A tryptophan on one of the target's strands marks the site studied here, together with a nearby tyrosine, a few charged side chains and the tail of the chain. The target is the oxidized purine nucleoside triphosphate hydrolase of Calidithermus, and the binder is a helical minibinder of 84 residues. Every structure and outcome below comes from computation, not measurement.

Target sequence: MIVCSDVLLFDRPNGRLGMGRKKRGVEVGKIQGYGGKLAPGETLAQCALRELLEEAGVRAKEQNLWYVAHLTFEFPHKPEWSQVVHVFRLEHWEGEPQETEEMAPVWCDLRALPYQEMWDDARYWMPRVLEGRKVRMRFVYGEDNQTVARAEHEEWPS

Starting binder: GKASEEELQAVIDKAQALIRDGVDDGLEAAILELLRKDLEAWPVLLDRVQELPTRSRASAERKARVIRSLNRAQGAVAEAREAQ

Predicted structure:
């Protein structure tokens, strides 16, 4: 299964969440965190920071990444899309998000996320992350590969 | 197997001693041993280490090193499982 890291930028003083609008690929038009596939020999944290730099021109330190979600995505009708995404939160970084070939930065109101412009799974797990809770969930997408057919909470290790 | 609270706390105690006092009592080996047993312990360990207080620049730097060690250990164990 494909393994990805993803990063959400929390600008708490200004009450906003930093994400990006995808400019190309199968997710074009969706608002999502910065991230991508784990490269060989790369840790999850290294992947998160590399993708953040590539997609938004932002630098950060590994010690400022907080692990917030383990998300399993199953696509029965497009199995090659199936993946595990490890989501990190950042509250401290260097620079400002810049538009790149892959992403256009979007600042979203922390209290009113644009779920209609995000993947359908986001409405299930983002509220918990915004409350400061960790998430472990499995999603099964439906026939259209756009709508969640099943969402299941999984147990965290104690 | 699954990590017990006692096993998790033993690793955290070693991390705290290193961060607070600069005393390294086999932390890296303890992390690897625990993660080989239960890789899902990594997010719990990471969270607890990040919550540990630092009172000086030196302790903050040691904490950063511990976090990087945790991340590398997770990567090494996950990669070893993939190669099976």
């Amino acid at each position: 299964m494909i393994v990805c890291s993803d990063v959400l930028l929390f600008d708490r003083p200004n009450g906003r969440l930093g994400m990006g609008r995808k400019k190309r690929g199968v997710e074009v038009g969706k608002i999502q965190g910065y991230g991508g596939k784990l490269a060989p020999g790369e840790t999850l944290a290294q992947c998160a920071l590399r993708e953040l730099l590539e997609e938004a021109g932002v630098r950060a330190k590994e010690q400022n990444l907080w692990y917030v979600a383990h998300l399993t995505f199953e696509f029965p009708h497009k199995p090659e899309w199936s993946q595990v995404v490890h989501v990190f939160r950042l509250e401290h970084w260097e620079g400002e998000p810049q538009e790149t070939e892959e992403m256009a930065p979007v600042w979203c109101d922390l209290r009113a996320l644009p779920y209609q412009e995000m993947w359908d799974d986001a409405r299930y797990w983002m509220p918990r992350v915004l409350e400061g809770r960790k998430v472990r969930m499995r999603f099964v997408y439906g026939e259209d590969n756009q709508t969640v057919a099943r969402a299941e909470h999984e147990e965290w290790p104690s | 197997g699954k990590a017990s609270e006692e096993e998790l706390q033993a690793v955290i105690d070693k991390a705290q001693a290193l961060i607070r006092d600069g005393v390294d009592d086999g932390l890296e080996a303890a992390i690897l041993e625990l993660l080989r047993k239960d890789l899902e312990a990594w997010p719990v360990l990471l969270d607890r280490v990040q919550e540990l207080p630092t009172r000086s620049r030196a302790s903050a730097e040691r904490k950063a090193r511990v976090i990087r060690s945790l991340n590398r250990a997770q990567g090494a164990v996950a990669e070893a499982r993939e190669a099976q």

On the binder's third helix, Glu40 and Asp47 form salt bridges with target Arg136 and Lys134. Binder Trp42 lies against target Leu44, Tyr67 and Phe88, and binder Pro43 against target Tyr67 and Trp156. Binder Gln50 and Glu51 flank that strand tryptophan, Trp66, with Gln50 also hydrogen-bonding to the backbone of target Leu65. The fourth helix covers target Leu44, Ala45, Glu62 and Gln63.

Each mutant is made from the parent, the best design so far, and compared with it. All mutations are in the binder.

Problem: Is E40D expected to increase the binder's affinity for the target?

Solution: Yes, an increase is expected. Like glutamate, the aspartate on the third helix pairs with target Arg136 and rests against Pro157, while binder Asn71 loses its contact with target Ala45. Being one carbon shorter, aspartate may hold the salt bridge with less loss of flexibility. E40D is carried forward in the new parent.

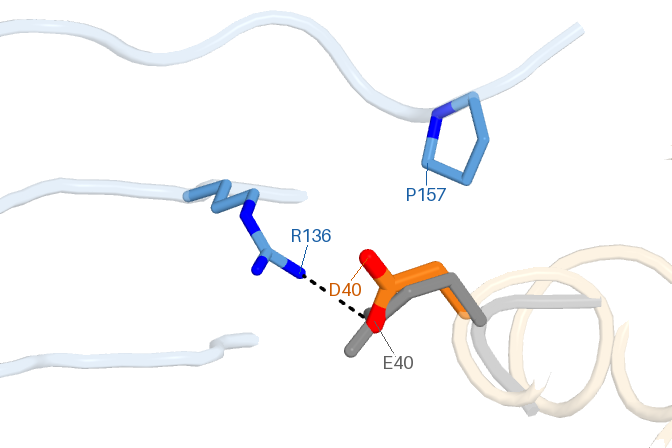
E40D beside target Arg136 and Pro157, with the old side chain in gray, the new one in orange and target residues in blue. Here and below, any dashes link polar atoms that lie close in one sampled model; a bond that most other predictions lack is treated as absent in the text.

Problem: What's the verdict on Q74W?

Solution: Unfavourable, with much weaker predicted binding. Gln74, on the fourth helix, lies against target Leu44. Tryptophan keeps that contact and reaches target Leu38, and binder Asn71 regains Ala45. These additions do not explain the loss, though the bulky ring may be awkward to accommodate.

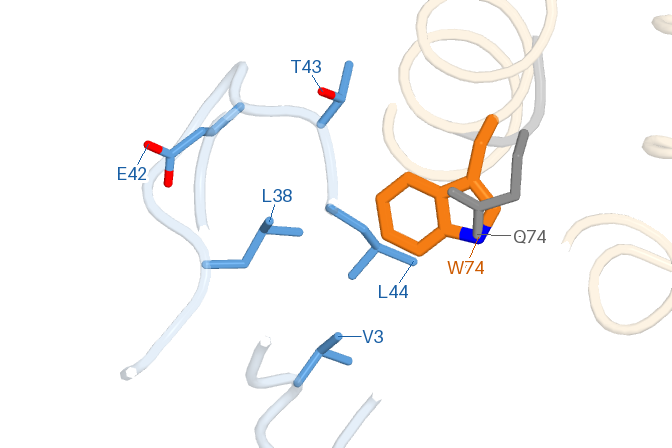
Q74W with target Val3, Leu38, Glu42, Thr43 and Leu44.

Problem: Does E51R leave predicted binding intact?

Solution: No, it is predicted to impair binding severely. Arginine lies against target Trp66, as glutamate does. Elsewhere, binder Gln50 gains a hydrogen bond to the backbone of target Gln63 and Asn71 regains Ala45, but binder Asp47 loses its salt bridge with Lys134 and Arg68 leaves Glu62. In this parent, the charge reversal may unsettle those pairings.

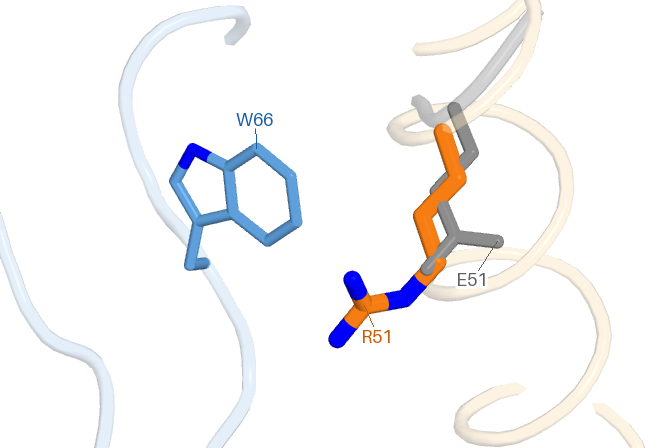
E51R beside target Trp66.

Problem: Where does the K2I, R68Y, Q74I mutant stand relative to the parent?

Solution: Far behind in predicted binding. In the parent, loop residue Lys2 has no lasting contact, while Arg68 meets target Glu62 and Gln74 meets Leu44. The mutant cannot be placed reliably on the target, so its contacts are unknown. Losing a positive charge beside Glu62 may matter, but no mutation is isolated.

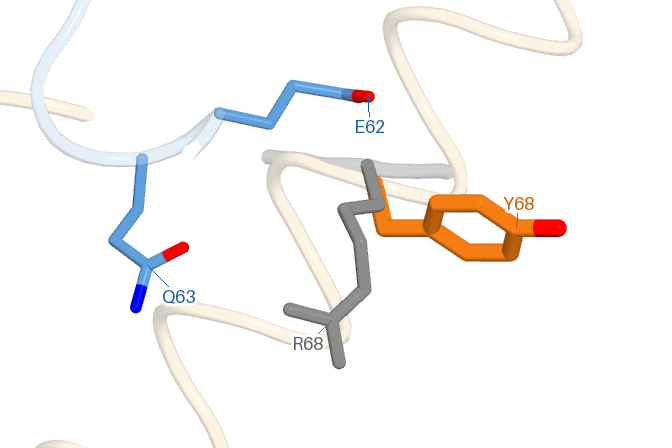
R68Y near target Glu62 and Gln63, with the mutant laid onto the parent's pose.

Problem: Does Q74D favour or disfavour modelled binding?

Solution: It strongly disfavours predicted binding. This one change leaves the binding geometry uncertain. Glutamine can lay its methylene groups against target Leu44, whereas aspartate is shorter and would probably bring its charge close to that nonpolar side chain.

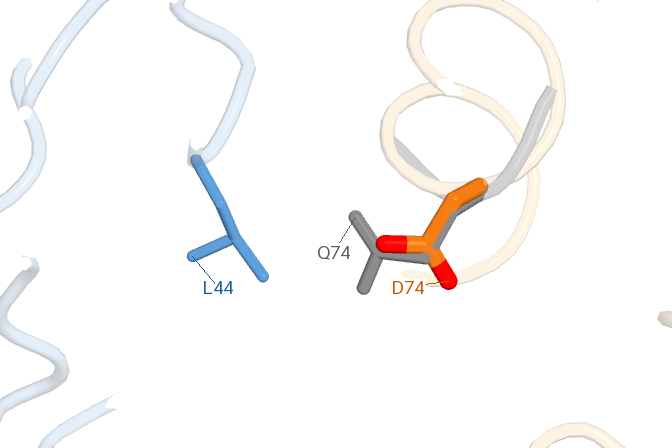
Q74D near target Leu44, with the mutant laid onto the parent's pose.

Problem: Is N71H predicted to strengthen binding?

Solution: No, modelled binding gets much weaker. Asn71, on the fourth helix, hydrogen-bonds to target Glu62. Histidine gives up that bond and settles against target Ala45 and Phe88, which suggests that the polar link is worth more than the added packing.

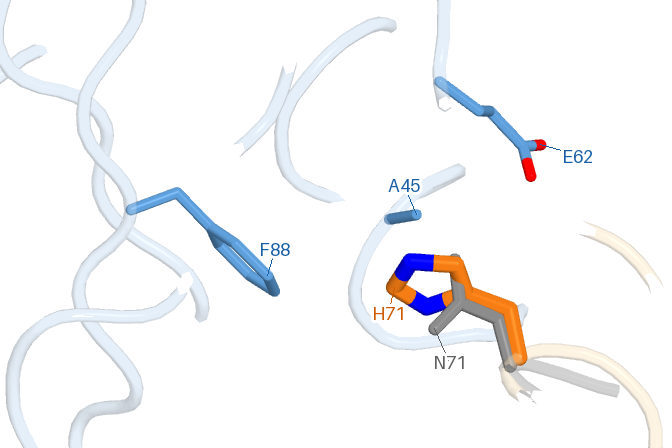
N71H with target Ala45, Glu62 and Phe88.

Problem: Are R20D, R48A and A76R together expected to increase affinity?

Solution: No; a large decrease is expected. These positions, on the first, third and fourth helices, have no persistent target contact before or after, yet binder Arg68 loses touch with target Glu62. Altered charge or helix packing could act indirectly, but the contacts identify no culprit.

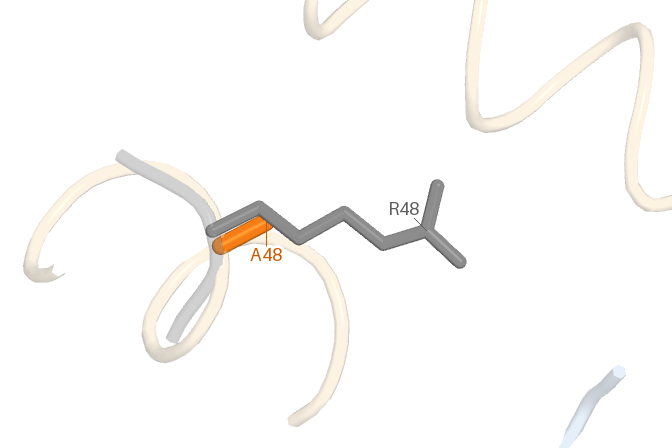
R48A, with no target residue close enough to be drawn.

Problem: What's the verdict on A10G?

Solution: Neutral, with predicted binding about the same. Neither residue at this first-helix position engages the target. Glycine generally destabilizes helices, but no clear cost appears here. The parent stays as it is.

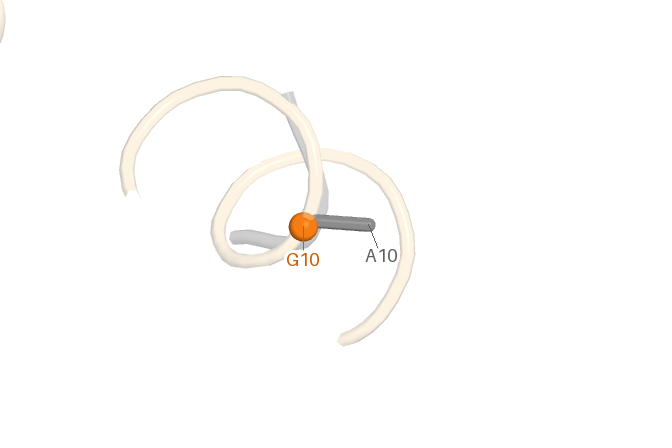
A10G, with no target residue close enough to be drawn.

Problem: Do E5R, A10G and A76E together leave predicted binding intact?

Solution: No, they impair computed binding. None of these first- and fourth-helix positions holds a contact with the target in either design. Since A10G alone is neutral, suspicion falls on the charge changes or on the combination.

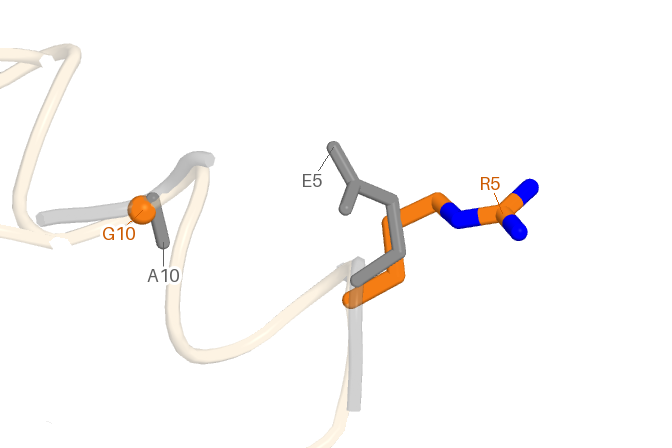
E5R and A10G, with no target residue close enough to be drawn.

Problem: Where does the R68N mutant stand relative to the parent?

Solution: Far behind, by prediction. Arg68 extends from the fourth helix to lie against target Glu62, which asparagine only grazes. A long, positive side chain probably suits this acidic neighbour better than a short, neutral one.

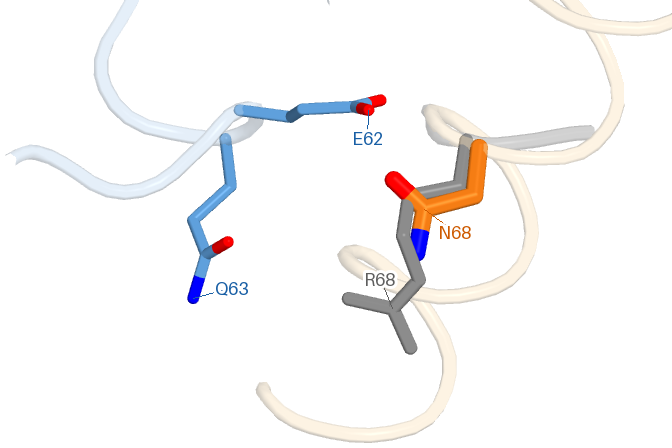
R68N with target Glu62 and Gln63.

Problem: Does S4Y favour or disfavour predicted binding?

Solution: It disfavours modelled binding. Ser4, in the binder's opening loop, makes no regular contact. Tyrosine reaches Pro157 and Ser158 in the target's tail, and binder Asn71 regains Ala45. Packing against a possibly mobile chain end may bring too little to repay replacing the serine.

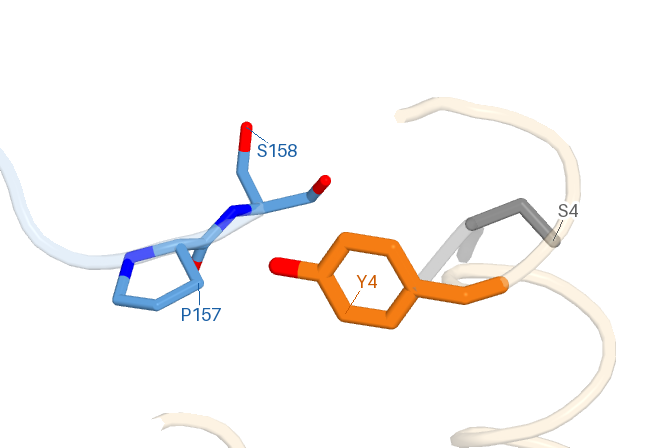
S4Y beside target Pro157 and Ser158.

Problem: Is S4F expected to strengthen binding?

Solution: No, predicted binding gets weaker. Phenylalanine also reaches target Pro157 and Ser158, so tyrosine's hydroxyl is unlikely to be the cause. Serine often caps the start of a helix, a role that neither ring could fill.

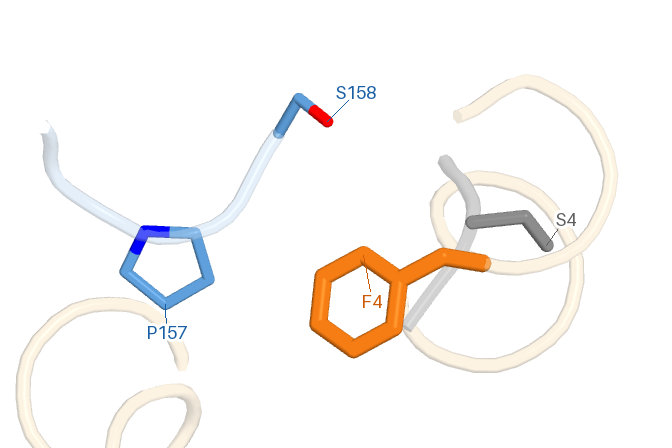
S4F beside target Pro157 and Ser158.

Problem: Are L8M, A41E and Q74E together expected to increase affinity?

Solution: No; a decrease is expected. On the first helix, Leu8 brushes target Ser158, and methionine loses that touch. Glu41, on the third helix, meets target Pro157 more fully than alanine does, and binder Asp38 joins it. Glu74 still lies against target Leu44. Placing acids beside nonpolar residues may be costly, but the three effects cannot be separated.

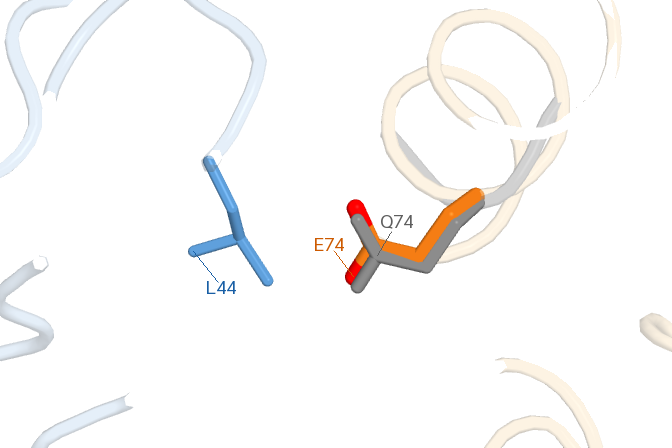
Q74E beside target Leu44.

Problem: What's the verdict on R68F, N71S and Q74I together?

Solution: Unfavourable, with far weaker predicted binding and no dependable model of the complex. The mutations replace both binder residues that meet target Glu62, along with the glutamine against Leu44. Each position is sensitive to a single mutation, so any or all could contribute.

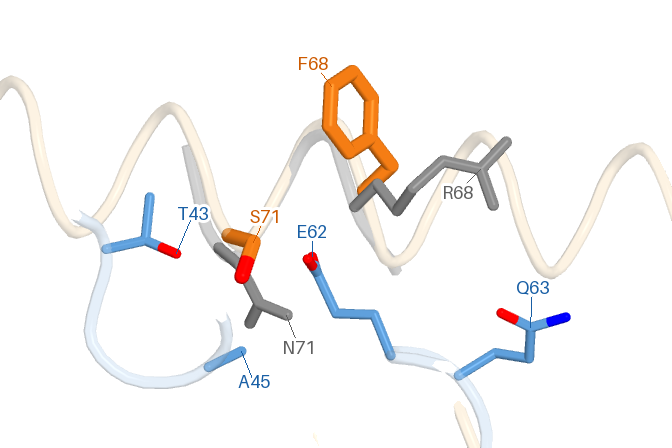
N71S and R68F near target Thr43, Ala45, Glu62 and Gln63, with the mutant laid onto the parent's pose.

Problem: Do P43I, E51L and Q74F together leave modelled binding intact?

Solution: No, they are predicted to impair it. Binder Ile43 keeps proline's contacts with target Tyr67 and Trp156 and adds Lys134. Leu51 still meets target Trp66, and Phe74 still meets Leu44. Nonpolar side chains look suited to most of these partners, and the contacts leave the decline unexplained.

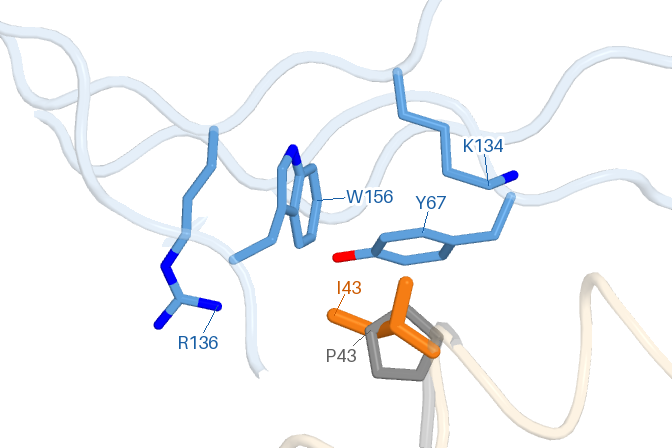
P43I with target Tyr67, Lys134, Arg136 and Trp156.

Problem: Where does the Q50L, A64G, Q74D mutant stand relative to the parent?

Solution: Far behind in the predictions, and without a trustworthy pose. Leucine cannot form Gln50's side-chain hydrogen bond to the backbone of target Leu65, and glycine lacks the methyl group that Ala64 sets against target Gln63. However, Q74D alone causes a similar collapse, so the other two cannot be judged.

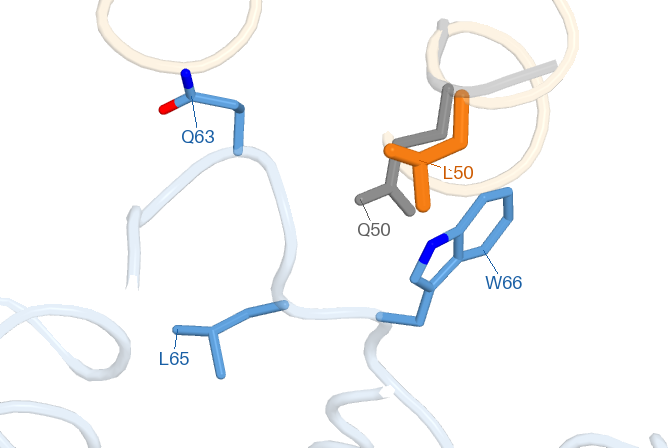
Q50L near target Gln63, Leu65 and Trp66, with the mutant laid onto the parent's pose.

Problem: Do L8R, D21S and E51R together favour or disfavour computed binding?

Solution: They favour predicted binding. On the first helix, Arg8 only skims target Ser158, as leucine does, and position 21 stays clear of the target. Arg51 lies against target Trp66, although near the like charge of Lys134. Binder Pro43 gains target Pro157 and binder Val44 gains Ser158, while Trp42 loses Phe88. Unlike with E51R alone, the Asp47 salt bridge and the Arg68 contact survive. The accompanying mutations may help seat the binder against the tail, but no single change can take the credit. All three are carried forward.

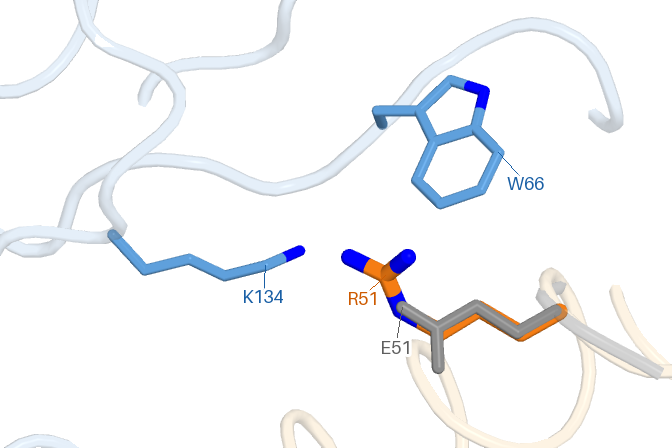
E51R with target Trp66 and Lys134.

The best design overall carries L8R, D21S, E40D and E51R. It has a confidently modelled interface and is predicted to bind far better than the start.

Final binder: GKASEEERQAVIDKAQALIRSGVDDGLEAAILELLRKDLDAWPVLLDRVQRLPTRSRASAERKARVIRSLNRAQGAVAEAREAQ

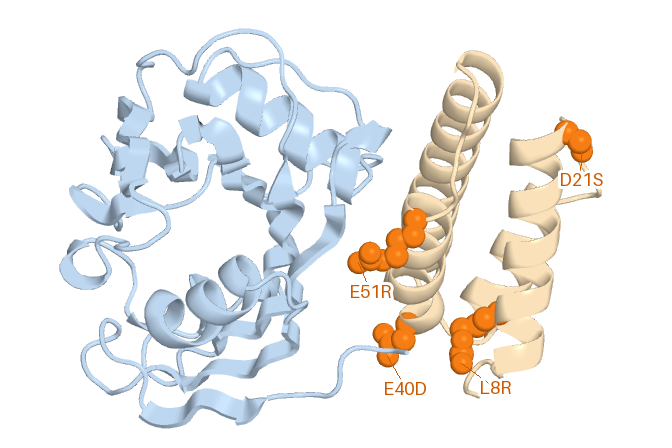
The whole final complex, with the target in pale blue, the binder in pale orange and side chains that differ from the start as orange spheres.

The predictions favour a third helix that offers acids to the target's basic residues: Asp40, preferred over glutamate, for Arg136, and Asp47 for Lys134. Binder Trp42, Pro43 and Val44 supply nonpolar surface for target Leu44, Tyr67 and the tail. Binder Gln50 and Arg48 hydrogen-bond to the backbones of target Leu65 and Ser158, respectively. Position 51 lays a long side chain on target Trp66, but arginine is favoured there only alongside L8R and D21S.

On the fourth helix, the predictions favour the original residues: long, positive Arg68 and hydrogen-bonding Asn71 for target Glu62, and neutral Gln74 for Leu44. Binder Ala64 and Ile67 cover target Gln63, though neither is tested alone. The models argue against tryptophan or aspartate at binder position 74, histidine at 71, asparagine at 68 and aromatic rings at 4. They also advise care with charge changes away from the interface, and show that extra contacts do not always improve predicted binding.